Mutating a minibinder against a pineapple SKP1-like protein

The target is a SKP1-like protein from Ananas comosus, possibly one domain of it: MGSEQQETQKRMVKIRSYDGVVVEVPEAVAIQSVVIKHVVEDVGVEDPIPTPNVVGDVLSKVFEYCTKHAEFDATTAAAAAVKSGPNDEPTAAAAAAAAMEKMENWDRQFINLPLDTLHDVLNAADYLEIQGLLDLCLDKVASAITQKTAEVIRRDFNIQNDFTPEEEEAVRREHSWAHHDAD

The starting design is a 94-residue minibinder: MRREEREEREERLRRIRRRVYRELKREVEERRERRLEGLYEALVKRLKEKGSELDEETILEIFENSLLYRRVSVAGFMELTKRFEERMERVERQ

In silico complex, binder last:
Amino acid sequence: MGSEQQETQKRMVKIRSYDGVVVEVPEAVAIQSVVIKHVVEDVGVEDPIPTPNVVGDVLSKVFEYCTKHAEFDATTAAAAAVKSGPNDEPTAAAAAAAAMEKMENWDRQFINLPLDTLHDVLNAADYLEIQGLLDLCLDKVASAITQKTAEVIRRDFNIQNDFTPEEEEAVRREHSWAHHDAD
Amino acid sequence: MRREEREEREERLRRIRRRVYRELKREVEERRERRLEGLYEALVKRLKEKGSELDEETILEIFENSLLYRRVSVAGFMELTKRFEERMERVERQ
């Protein structure tokens, strides 16, 4: 009885990427995005929620983070609810510190991404308003910058500065027809 | 007469297209500028916290030439295109 009710009470949210990929995650995972949370609250979960500027591979990576952090949140809540004998304050503090360390270690491994992927995930985290992920990405970028001189950064940056043909066309079109709007 | 009505409808749709495009472009560009400003400020804050000695002019140059700046800009164009197509499909069905 209880297990069947728990299964039927878990809502799933579908998110559609720019390129049409649909990612399906539990509502608790999806609503770590403030943007998605507002859509779920206003419209519900019946139709896929479009993310018109996030490609499917990036969207999947973002929800990998959200899924793991939903697990950490649940573990932290369970640890805080644990009761033990007298003088349990040091034990509760040790459990909280251990959970935080696991989260920090996982984050460190997760964010060890190729530069292009890191920037795509950062952009998506900002767009979807996933503050924890955005902070993690920004810290990684800042760390990379502080490890190099300004001249080295400029050189490396220019060498790796490639638009895809699709991206170049999008930028070119914006520039071209933006001048016609003055008419 | 029916020809004239069709031509008047097509002219009205063209005016609506221009208005909708201008409206959506403004919204997307305003959001893009807010995002870029916020990301720049957040990056500067973190660089200072890590003890960076880069001056403000250098940081701005790094940011404006960054993959991040371009990803946000391209994402704005992608969003505008999708929203414009969807909005005009609804209008043209009327």

Binder helix 1 lies against target residues that include D126, D135, A142 and I145. Helix 2 meets the target's I153 and R154, while helix 3 runs from its H119 and D120 past E167 and E174 to the loops bearing Y18 and P52. Nothing here is measured: every structure and outcome is a prediction.

Each mutant is compared with the baseline, the best design so far. Mutated residues belong to the binder, and their contact partners to the target.

What does L43M+R71P+A75V do? L43 in helix 1 rests on target A142 and I145. In helix 3, R71 forms salt bridges with D120 and E167, and A75 touches N53.

Result: Predicted affinity falls sharply, and no reliable pose emerges. Proline removes a charge and may distort the helix, but any of the three mutations could contribute.

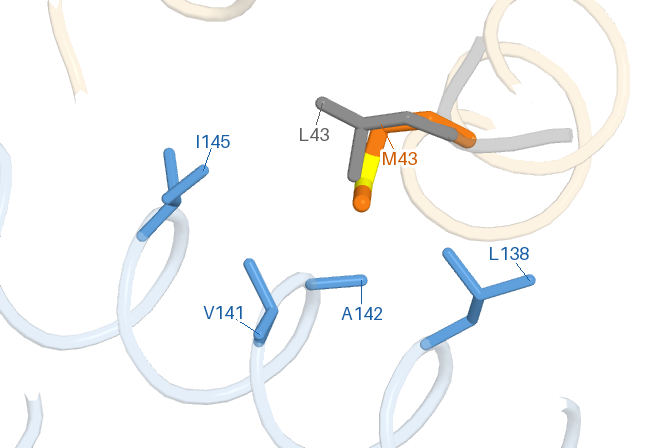
L43M near target A142 and I145, with the old side chain gray, the new one orange and target residues blue. Throughout, dashed lines are the polar contacts of just the one model drawn; the text goes by what most predictions agree on, which may be fewer bonds.

How does R35E+L68V fare? R35 in helix 1 hydrogen-bonds to target N123 and pairs with D126, while L68 in helix 3 nestles against H119, L122 and N123.

Result: There is a large decrease in predicted affinity, with placement uncertain. Glutamate may repel D126 and valine may fall short of leucine's partners; the effects cannot be separated.

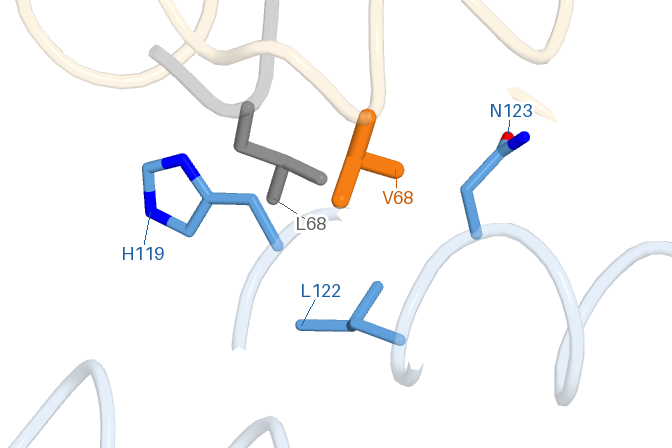
L68V beside target H119, L122 and N123.

What about L43F alone? The leucine sits on the target's nonpolar A142 and I145.

Result: Predicted affinity falls steeply, and the binder has no dependable position. Phenylalanine is also hydrophobic, so the likely problem is shape: its rigid ring may not fit here.

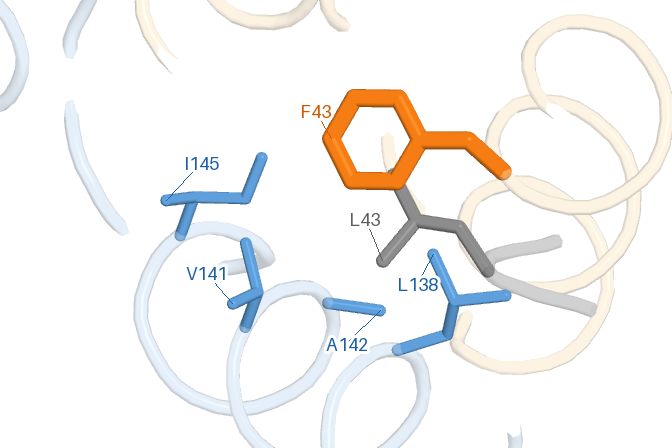
L43F among target L138, V141, A142 and I145.

What follows from Y21T+R71L+F77N? Y21 in helix 1 leans on target W177, R71 pairs with D120 and E167, and F77 in helix 3 covers A170 and E174.

Result: Predicted affinity decreases greatly, leaving the pose unresolved. Two aromatic rings and a positive charge disappear together, so no single cause can be named.

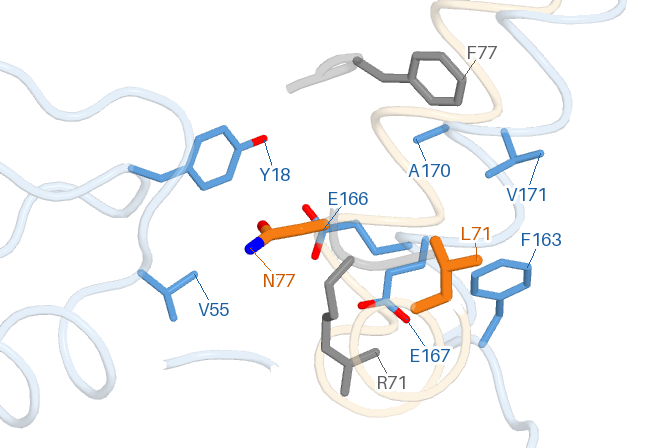
R71L and F77N overlaid on the earlier pose, near target E167, A170 and V171.

How does R46L+L80H compare? R46 in helix 1 pairs with target D135 and lies against L138. L80 in helix 3 only grazes E174 and W177.

Result: A steep fall in predicted affinity comes with no trustworthy pose. Losing the salt bridge is a plausible cause, though histidine could also unsettle the binder's fold.

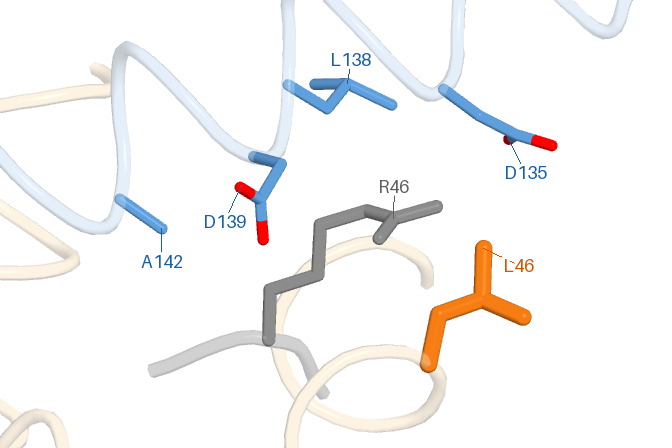
R46L overlaid on the earlier pose, near target D135 and L138.

What happens with Y21R+K50R+L68S? Y21 touches target W177, and L68 meets H119, L122 and N123. K50 in helix 1 pairs with D139 and hydrogen-bonds to S143.

Result: Predicted affinity falls a long way, and the binding mode is unclear. K50R keeps its charge, so the two lost hydrophobic side chains are likelier suspects, though unproven.

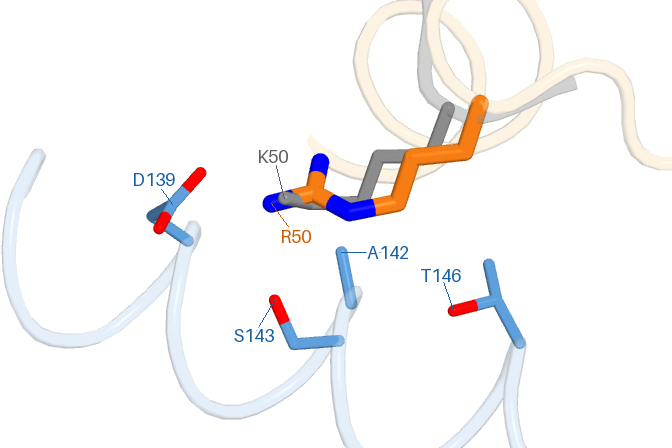
K50R overlaid on the earlier pose, near target D139, S143 and T146.

What does L68S do by itself? The leucine lies against target H119, L122 and N123.

Result: Again predicted affinity decreases sharply, with no credible placement. Small, polar serine probably leaves this patch uncovered. That could suffice to explain the previous mutant, and it fits the loss seen with the shorter valine.

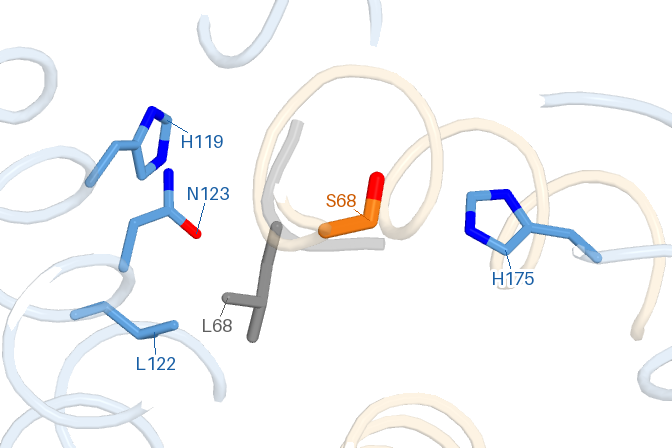
L68S beside target H119, L122 and N123.

Where does T58I+R70D lead? T58 in helix 2 brushes target A150 and R154. R70 in helix 3 hydrogen-bonds to N161 and rests on F163.

Result: Predicted affinity falls heavily, and the pose is undetermined. Aspartate is short and brings negative charge toward an acidic region, a likely penalty, although T58I may share responsibility.

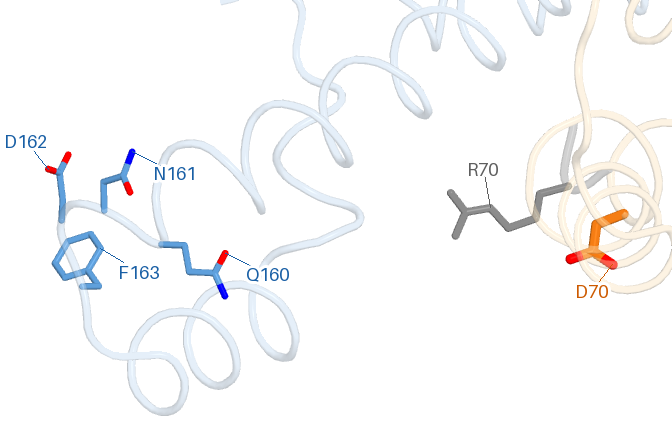
R70D beside target Q160, N161, D162 and F163.

What comes of L39E+S66G? L39 in helix 1 lies against target D126, and S66, in the loop before helix 3, skims F157.

Result: The decrease in predicted affinity is large, and no convincing complex forms. Glutamate next to D126 may be repelled, while glycine may loosen the loop.

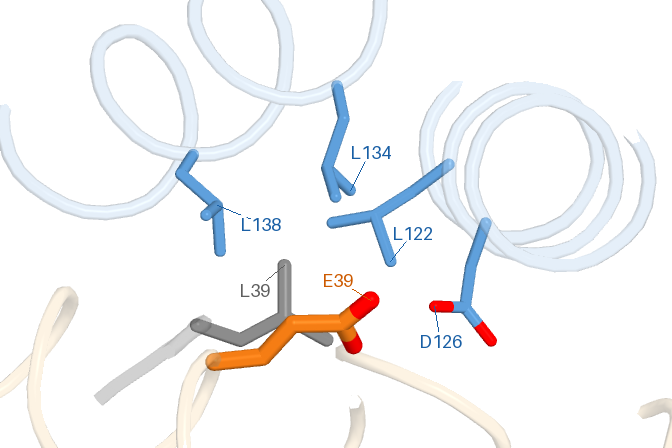
L39E near target L122, D126, L134 and L138.

What is the effect of E61K? E61 in helix 2 forms a salt bridge with target R154.

Result: Predicted affinity is about unchanged, so the starting design remains the baseline. The lysine loses the bridge and only brushes F157, suggesting that this charge pair contributes little.

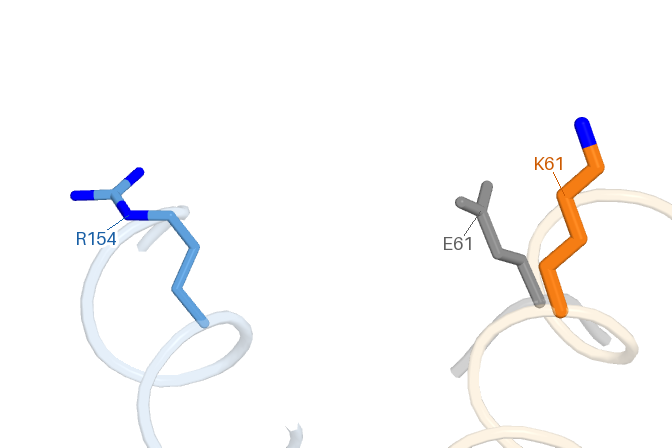
E61K beside target R154.

How does F77K fare? The phenylalanine lies over target A170 and E174.

Result: Predicted affinity rises, and this mutant becomes the baseline. K77 rests against V171 and E174 and forms a salt bridge with the latter, while binder R70 gains a hydrogen bond to the Q160 backbone. Lysine probably suits this partly nonpolar, partly acidic spot by offering both a carbon chain and a charge.

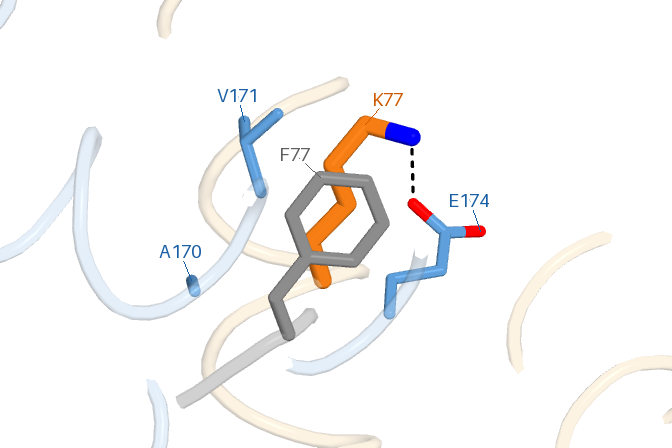
F77K beside target A170, V171 and E174.

What does R35Q+G76Y+M78Y do? R35 engages target N123, D126 and Y127. In helix 3, G76 has no lasting partner, and M78 touches Y18, N53 and A170.

Result: Predicted affinity holds roughly level, and the baseline stays. Q35 hydrogen-bonds to N123 and D126, Y78 meets Y18 and V55, and Y76 finds no steady partner. The pose shifts, bringing binder L39 onto target L122 but taking binder Y21 off W177, so gains and losses may cancel.

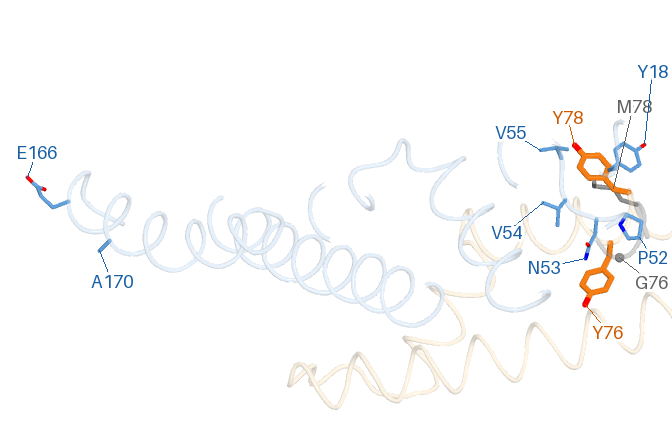
M78Y and G76Y near target Y18, N53 and V55.

What about R70Y? In this baseline, R70 hydrogen-bonds to the backbone of target Q160 and D162, pairs with E167 and touches F163.

Result: Predicted affinity decreases. Tyrosine keeps only the F163 contact, and binder R71 and K82 lose contacts too. The target's loop seems to favor arginine's charge and hydrogen-bond donors, consistent with the R70D mutant.

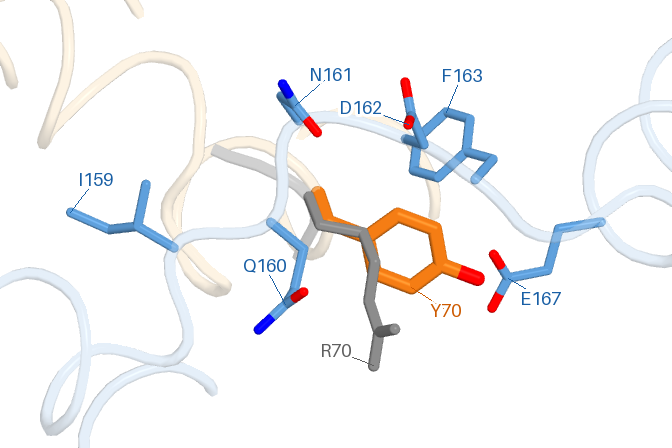
R70Y near target Q160, D162, F163 and E167.

What happens with R35Q+A75G+T81S? R35 engages target N123, D126 and Y127, A75 touches N53, and T81 in helix 3 meets R173 and W177.

Result: Predicted affinity falls markedly. Q35 retains just its bond to the N123 backbone, G75 and S81 lose steady contact, and the shifted pose pulls binder L68 off H119 and L122. Since R35Q was tolerated in other company, trimming helix 3 is the likelier cause.

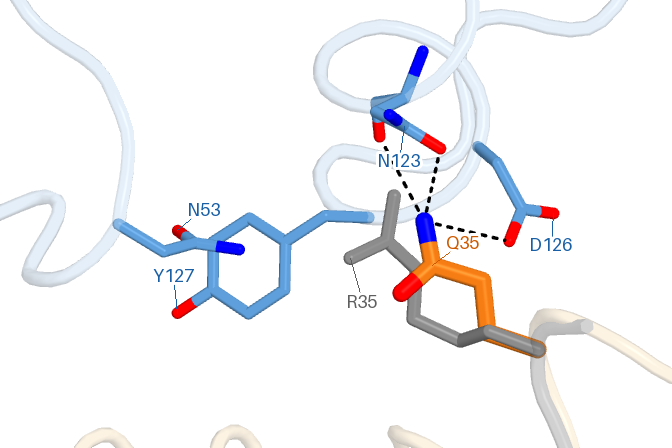
R35Q near target N123, D126 and Y127.

How does R71K+K77I compare? R71 pairs with target D120 and E167, and K77 lies along V171 and pairs with E174.

Result: Predicted affinity increases, and both mutations enter the baseline. K71 keeps those salt bridges and adds D116, while I77 covers A170, V171 and E174. Lysine appears to suit the acidic cluster, and position 77 apparently can do without a charge, but neither mutation can take sole credit.

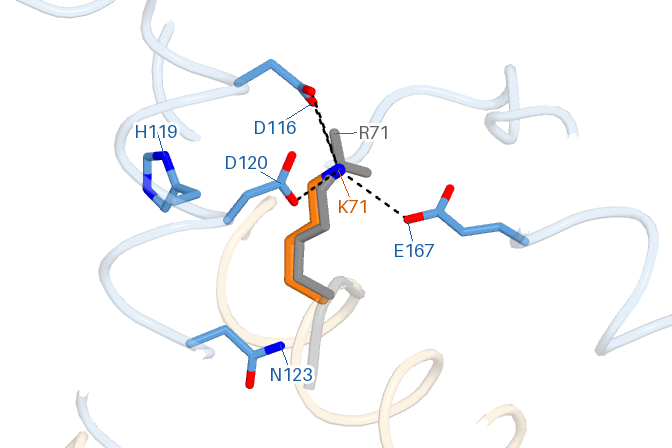
R71K among target D116, D120 and E167.

What follows from L47F+K71M+A75E? L47 in helix 1 rests on target A142 and I145, K71 bridges D116, D120 and E167, and A75 touches N53.

Result: Predicted affinity falls drastically, with no reliable pose. Methionine cannot form lysine's salt bridges, and the larger residues at 47 and 75 may crowd their sites; each explanation remains possible.

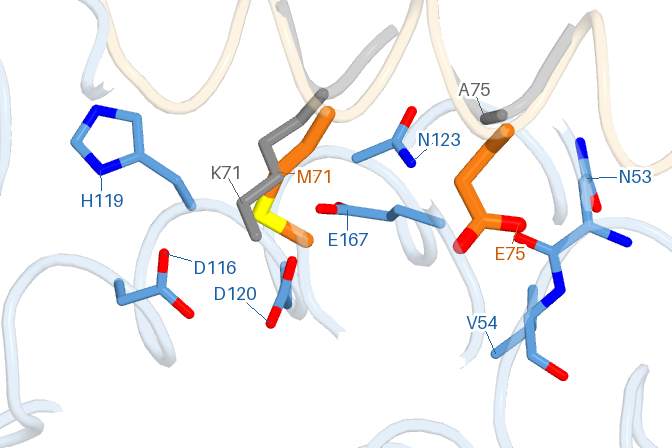
K71M and A75E overlaid on the earlier pose, near target N53, D116, D120 and E167.

What comes of R31K+L67P+K82Y? R31 in helix 1 has no steady partner, and L67 at the start of helix 3 touches target H119. K82 contacts Y18 and P52 but sits near the like-charged R173.

Result: Predicted affinity rises, and all three mutations join the baseline. K31 reaches Y127, P67 meets H119 and F157, and Y82 lies against target P50 and P52. Proline is often comfortable in a helix's first turn, and tyrosine removes a possible repulsion, though the individual contributions are unknown.

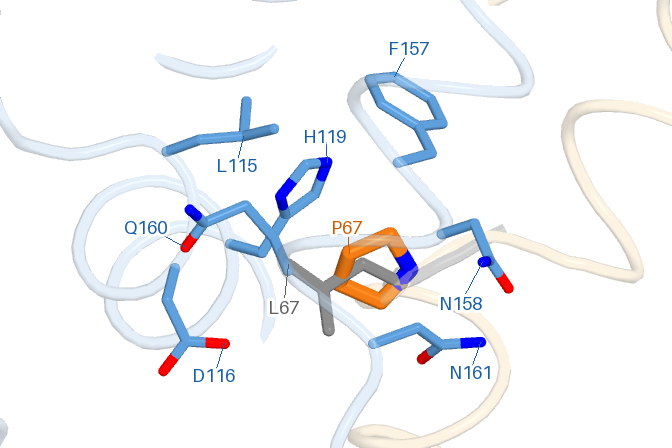
L67P near target H119 and F157.

What is the effect of N65Q? N65 in helix 2 hydrogen-bonds through its backbone to target N161.

Result: Predicted affinity hardly moves, and the baseline stands. Q65 only skims R154 and N161, while binder R70 loses its bond to N161 and binder Y21 gains contact with D181. The contacts do not clearly explain the even outcome.

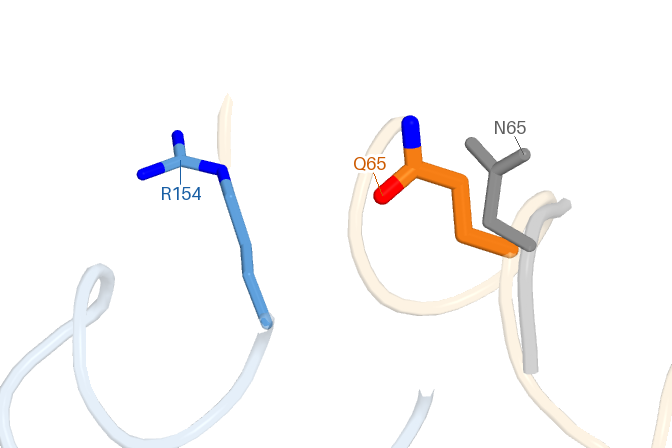
N65Q near target R154.

The best design carries R31K+L67P+R71K+F77I+K82Y, with a confidently modelled interface and predicted affinity far above the start: MRREEREEREERLRRIRRRVYRELKREVEEKRERRLEGLYEALVKRLKEKGSELDEETILEIFENSPLYRKVSVAGIMELTYRFEERMERVERQ

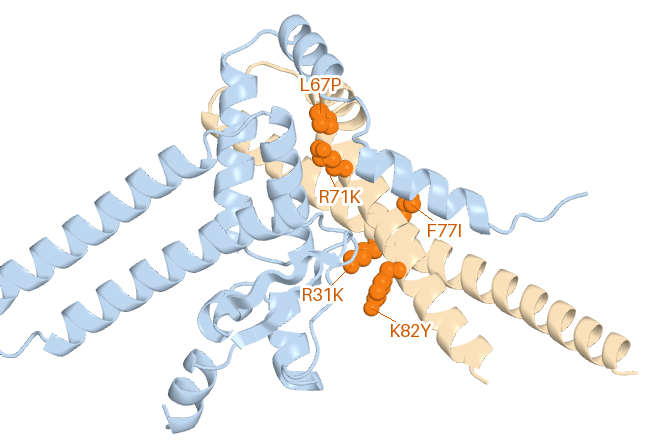
The final complex, with the target pale blue, the binder pale orange and side chains that differ from the start as orange spheres.

The predictions favor leucine at binder position 43, against target A142 and I145, and at 68, against H119 and L122. A ring at 43 or serine at 68 is enough for a large predicted loss. They also favor arginine at 70, for the target's Q160 to F163 loop, and a positive residue at 71, facing D116, D120 and E167. Every mutant with an uncharged 71 fares poorly, although each carries other mutations.

At binder position 77, lysine or isoleucine reaching target V171 appears preferable to phenylalanine. K31, P67 and Y82 are favored as a group, while positions 61 and 65 tolerate the changes tried. On evidence from combined mutations, the predictions favor keeping binder R46 and K50 opposite target D135 and D139, keeping L47 and A75, and avoiding acidic side chains at 35, 39 and 70, where the target is already negatively charged.